The target is a helix-turn-helix transcriptional regulator from Chitinophagaceae.

Target sequence: MGEDKYAYELERFGKRIKKLRLDRNLRQLDLEVETGIDRTDISKIENGLKNIEFFTMVRLSYAMDVTLEELFNTPLSDED

Starting minibinder: MTFRQRVERALERKSRALADKRAILENPGAPEATRREAKRTIRNILFAAEFGRGYVRAHGTPEEREEFERRIAGLEREARELLRL

Modelled complex:
């Protein structure tokens, strides 16, 4: 019940992380080197399966060279 | 990808980014917004260096650790020099 209300936001966030990574030709292993986040956790984050801390978001933004605004505002293609 | 290939890929990407941003910062005609964006990228590279060291320390042989930590330190030195432009 309560955890279901977070799933939608986690999925959207995870999809945005994946899009930003792919747009930059980065592999999940590249992000692991740059962030210290285990590749398995990166996969969970991208699939909306893991809650993350704010400083983890900062690490991802630095590794992908985006602002925090871009991390949340990058458009997703929902109507493909 | 081997450990060495992963670290080499990261170092090459950072080195190329620093070279690109140096060209911007050395261009007197570059717009101020473009200069700010270049410095943001350089700061991101500088701040991420500790995680690269952590990865190298966790996975590298003693010889690989010494080699790559020197190269990471070199990138950090270059980044700091560029931030003063």
């Amino acid at each position: 019940m309560g955890e279901d209300k977070y799933a939608y936001e986690l999925e959207r966030f995870g999809k945005r992380i994946k899009k930003l990574r792919l747009d930059r030709n980065l592999r999940q292993l590249d992000l692991e080197v740059e962030t210290g986040i285990d590749r398995t956790d990166i996969s969970k984050i991208e699939n909306g399966l893991k809650n993350i801390e704010f400083f983890t978001m900062v690490r991802l933004s630095y590794a992908m060279d985006v602002t925090l605004e871009e991390l949340f505002n990058t458009p997703l293609s929902d109507e493909d | 990808m081997t450990f060495r290939q992963r670290v080499e890929r990261a170092l090459e990407r950072k080195s190329r980014a620093l070279a690109d941003k140096r060209a911007i910062l050395e261009n007197p005609g570059a717009p101020e917004a473009t200069r700010r964006e270049a410095k943001r990228t350089i700061r991101n590279i500088l701040f991420a260096a500790e995680f690269g060291r952590g990865y190298v320390r966790a996975h590298g042989t003693p010889e690989e650790r010494e080699e790559f930590e020197r190269r990471i330190a070199g990138l950090e030195r270059e980044a700091r020099e560029l931030l003063r432009l």

Nothing here was measured in a lab, so every structure and every effect is a computer prediction.

Step 1 makes two mutations in the binder, R to H at position 13 and F to T at position 51. R13, on helix 1, rests against target L26 and forms salt bridges with D30 and E34, while F51, on helix 2, packs against target T35 and R59. In silico, the pair should lower affinity sharply, and no reliable complex emerges. Lost charge pairing or the missing ring could each be responsible.

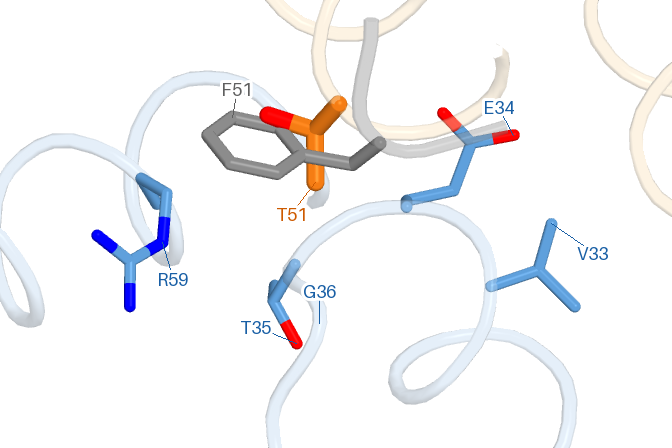
F to T at position 51 near target E34, T35 and R59, with the old side chain gray, the new one orange and target residues blue. Throughout, dashed lines are the polar contacts of just the one model drawn; the text goes by what most predictions agree on, which may be fewer bonds.

Step 2 tries R to Q at position 9 and A to T at position 48. R9 pairs with target D30 and hydrogen bonds to the N25 backbone, but sits near the like-charged R27. A48 only grazes target E34. The predicted association is favored over the starting design, so this becomes the working design. Q9 hydrogen bonds to R27, and T48 hydrogen bonds to E34 while contacting Y62 and A63. Binder F47 also reaches target R59, though R13 loses its bridge to E34. Less repulsion and a better-filled gap are both plausible contributors.

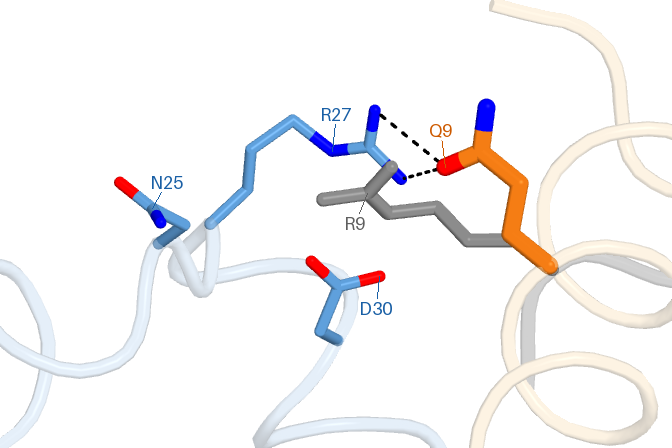
R to Q at position 9, with target N25, R27 and D30.

Step 3 combines M to W at position 1, A to V at position 10 and K to E at position 14. M1 lies against target R27, A10 skims V33 and E34, and K14 forms a salt bridge with E34. The takeaway is that predicted binding deteriorates badly, with no dependable pose. Putting an acid beside target E34 is a natural suspect, but the two bulkier residues could also interfere.

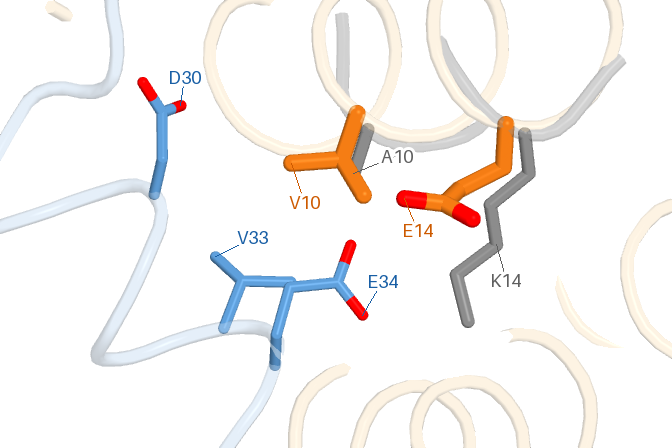
A to V at position 10 and K to E at position 14, overlaid on the earlier pose, with target D30, V33 and E34.

Step 4 is N to Y at position 44 on helix 2, where the asparagine touches target Y62 and hydrogen bonds to D65. In silico, this should raise affinity, and it joins the working design. Y44 packs against both Y62 and D65 without the hydrogen bond. The broad face of a ring probably offers more here than the small amide does.

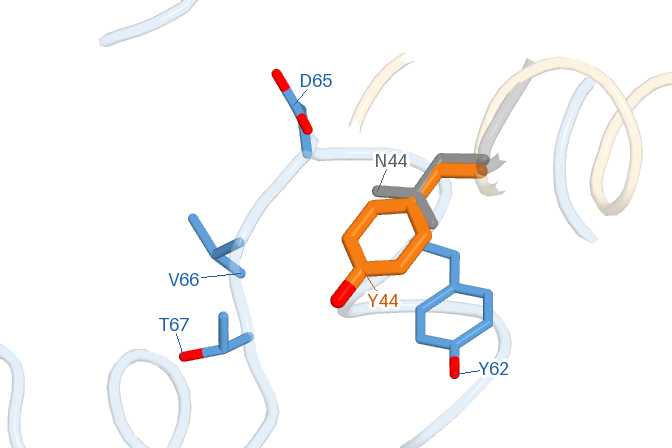
N to Y at position 44, with target Y62 and D65.

Step 5 changes R to Q at position 40, where the arginine forms a salt bridge with target D65 and leans on T67. For the binder carrying Q40, the modelled association is disfavored relative to the working design. Glutamine only brushes T67, and the hydrogen bonds from binder T48 to target E34 and binder G52 to target V33 also disappear. Losing arginine's charge and reach may shift how helix 2 sits.

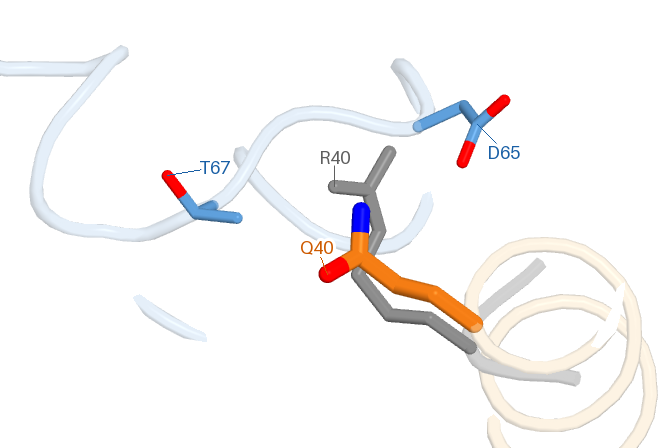
R to Q at position 40, with target D65 and T67.

Step 6 pairs K to I at position 14 with G to A at position 52. K14 bridges to target E34, and G52 makes a backbone hydrogen bond with target V33. Here predicted binding deteriorates steeply, and the binder finds no convincing placement. Isoleucine cannot replace the charge pair, although the added methyl at 52 is not ruled out as a cause.

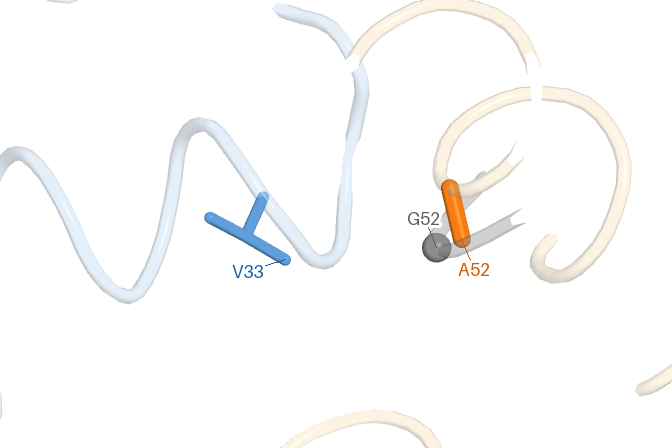
G to A at position 52, with target V33.

Step 7 makes F to M at position 47 and T to Y at position 48. F47 lies against target R59 and Y62, while T48 hydrogen bonds to E34 and touches Y62 and A63. In silico, these mutations should lower affinity greatly, leaving no trustworthy complex. Tyrosine may be too large for the threonine's space, and methionine lacks the flat face of phenylalanine.

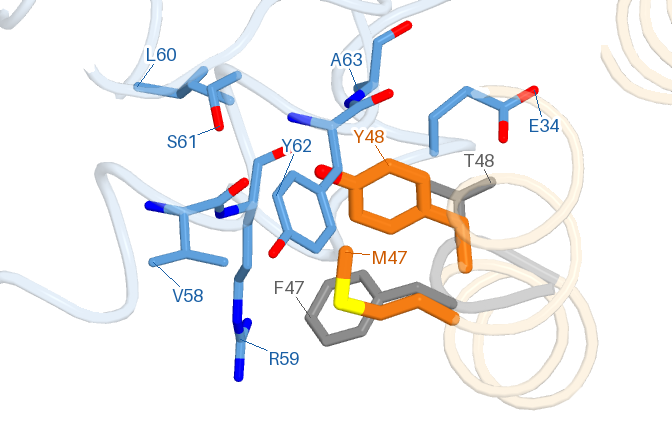
F to M at position 47 and T to Y at position 48, overlaid on the earlier pose, with target E34, R59, Y62 and A63.

Step 8 is F to Y at position 51, whose ring now contacts target E34, T35 and R59. The predicted association is about on par with the working design, which keeps F51. Tyrosine touches the same residues, suggesting that the ring does the work and the hydroxyl adds little.

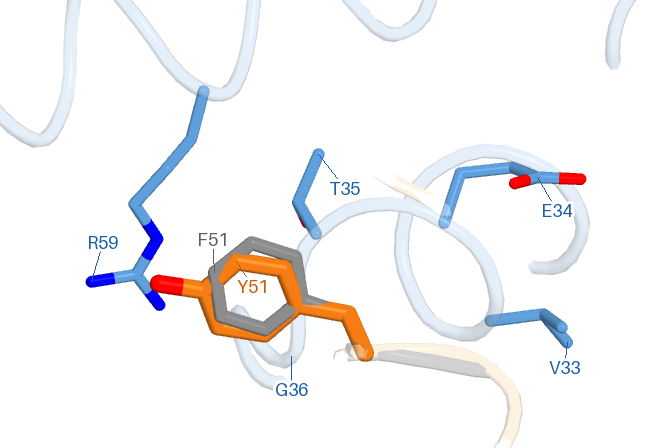
F to Y at position 51, with target E34, T35 and R59.

Step 9 brings M to D at position 1, R to K at position 13 and Y to M at position 44. M1 contacts target R27, R13 lies along L26 and bridges to D30, and Y44 covers Y62 and D65. The computed takeaway is that binding falls off heavily, with no reliable pose. Lysine keeps the charge but lacks arginine's forked hydrogen-bonding tip, and methionine gives up the ring. The three effects cannot be separated.

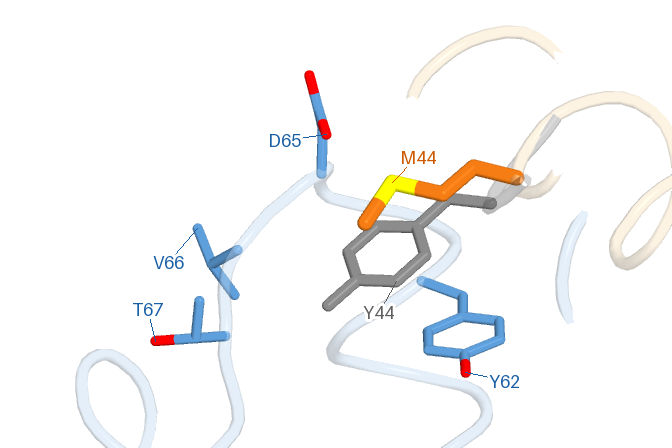
Y to M at position 44, with target Y62 and D65.

Step 10 tests R to Y at position 13 alone, replacing the side chain that touches target L26 and pairs with D30. In silico, this should cut affinity drastically, and the complex can no longer be modelled with confidence. Position 13 evidently matters in its own right. With histidine and lysine also appearing only in poorly rated variants, the site may need arginine's shape as well as its charge.

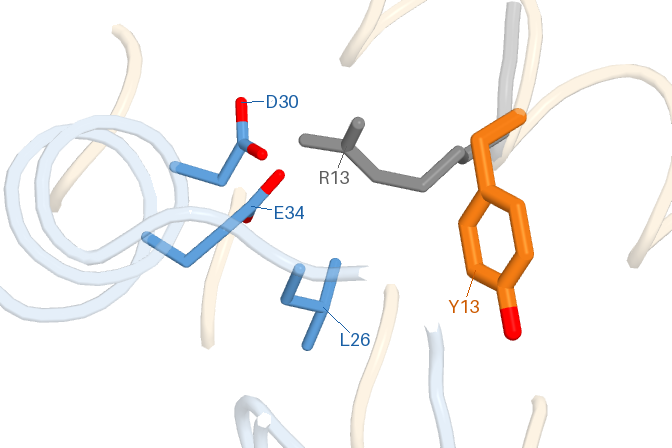
R to Y at position 13, overlaid on the earlier pose, with target L26, D30 and E34.

Step 11 makes K to A at position 14 and Y back to N at position 44. K14 pairs with target E34, and Y44 rests on Y62 and D65. The modelled association is strongly disfavored, with no credible pose. N44 supported a complex in earlier designs, so the lost lysine is the likelier main cause.

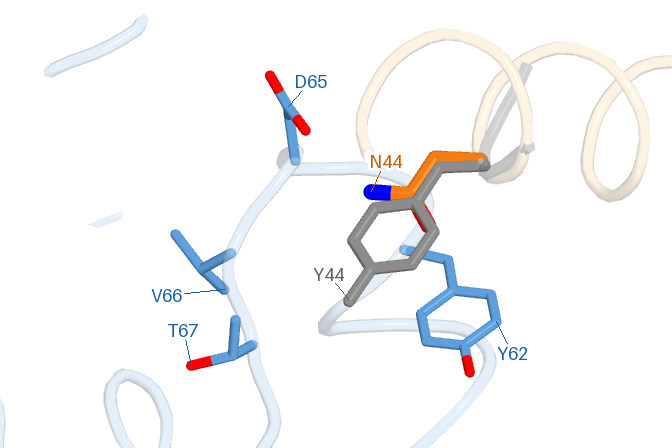
Y to N at position 44, overlaid on the earlier pose, with target Y62 and D65.

Step 12 changes F to L at position 47, T to K at position 48 and F to L at position 51. Together these helix 2 residues contact target E34, T35, R59, Y62 and A63. Predicted binding deteriorates severely, and no clear docking arrangement remains. Leucines may not substitute for flat rings despite being hydrophobic, and lysine may crowd position 48 even with an acid nearby.

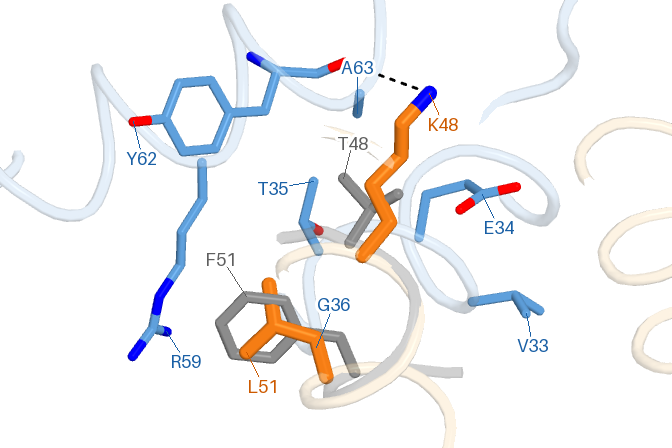
T to K at position 48 and F to L at position 51, with target E34, T35, R59, Y62 and A63.

Step 13 is K to L at position 14, where the lysine bridges to target E34. In silico, this single mutation should lower affinity sharply, again without a dependable pose. Glutamate, isoleucine, alanine and leucine all lack the positive charge, so losing that salt bridge could account for the results of steps 3, 6 and 11 too.

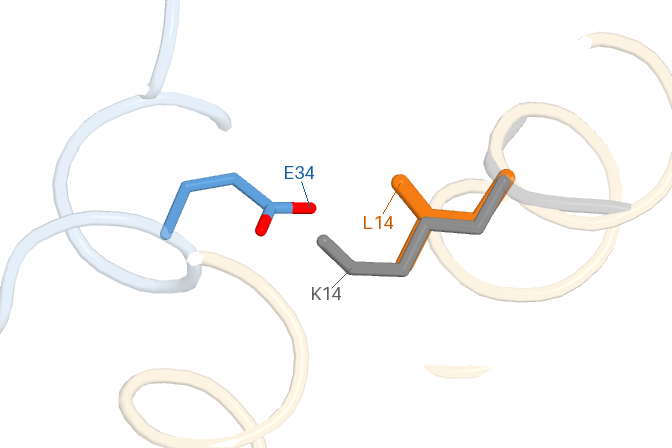
K to L at position 14, overlaid on the earlier pose, with target E34.

Step 14 combines M to D at position 1, A to E at position 33 and G to L at position 52. M1 rests on target R27, binder A33 has no consistent target contact, and G52 hydrogen bonds to the backbone of target V33. The predicted association is favored over the working design, and all three mutations are carried forward. D1 forms a salt bridge with R27, binder E33 stays clear of the target, and L52 only grazes V33. Binder R13 regains its bridge to target E34, while Y55 loses contact with target E32. The new charge pairs are a plausible explanation, though no mutation is isolated. This also suggests that D1 was not the problem in step 9.

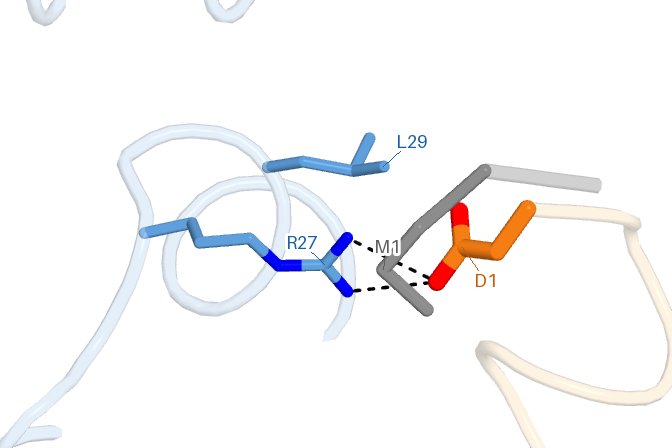
M to D at position 1, with target R27 and L29.

Step 15 is Y to H at position 44, where the tyrosine sits against target Y62 and D65. The takeaway is that predicted binding holds roughly steady, so Y44 stays. Histidine keeps both contacts and adds a hydrogen bond to D65, which may offset its smaller ring.

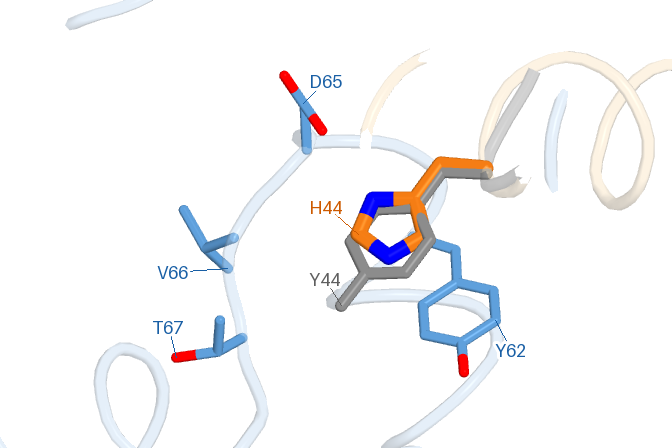
Y to H at position 44, with target Y62 and D65.

Step 16 tries F to W at position 51, which contacts target E34, T35 and R59. In silico, this should lower affinity. W51 additionally reaches Y62, and binder R6 picks up target V33, but F47 loses R59 and T48 loses its hydrogen bond to E34. The larger ring seems to make its extra contact at its neighbors' expense.

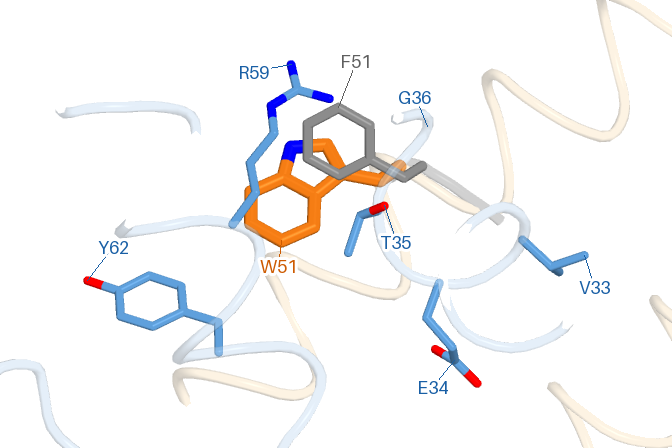
F to W at position 51, with target E34, T35, R59 and Y62.

Step 17 makes Y to D at position 44 and F to N at position 47. Y44 touches target Y62 and D65, and F47 touches R59 and Y62. The computed association is heavily disfavored relative to the working design. Both new residues still meet Y62, but D44 sits near the like-charged D65 and N47 misses R59. T48 loses its hydrogen bond to E34, although binder R40 recovers a salt bridge with D65. Repulsion and the loss of two rings probably outweigh that gain.

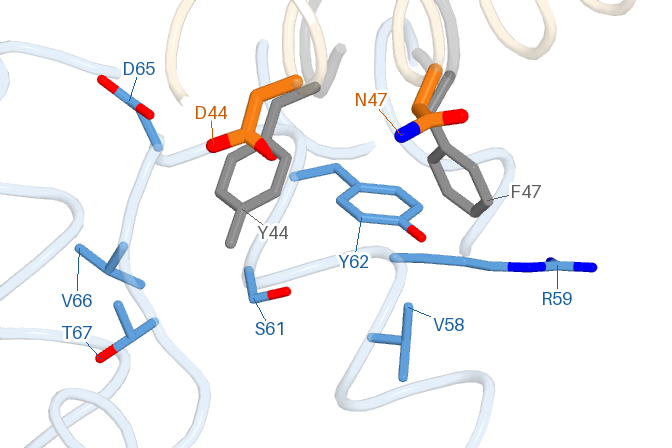
Y to D at position 44 and F to N at position 47, with target R59, Y62 and D65.

The best design overall comes from step 14 and carries D1, Q9, E33, Y44, T48 and L52. It has a confidently modelled interface and is predicted to bind far better than the start.

Final sequence: DTFRQRVEQALERKSRALADKRAILENPGAPEETRREAKRTIRYILFTAEFLRGYVRAHGTPEEREEFERRIAGLEREARELLRL

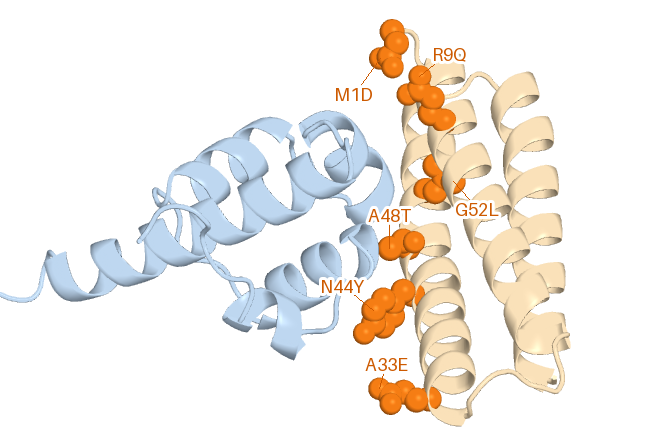
The final complex, with the target pale blue, the binder pale orange and side chains that differ from the start as orange spheres.

On helix 1, the predictions favor R13 and K14 facing the target's acidic D30 and E34, and replacing either one alone loses the modelled complex. Near target R27 they favor an acid at position 1 and a neutral hydrogen-bonding residue at position 9, though each arrived with other mutations.

On helix 2, they favor R40 toward target D65 and T67, tyrosine or histidine at 44 against Y62, and phenylalanine or tyrosine at 51 against T35 and R59. F47 and a small polar T48 look worth keeping, on evidence from combined mutations only. They point away from stripping the positive charges, placing acids beside target E34 or D65, trading rings for non-aromatic side chains, and adding bulk at 48 or a tryptophan at 51.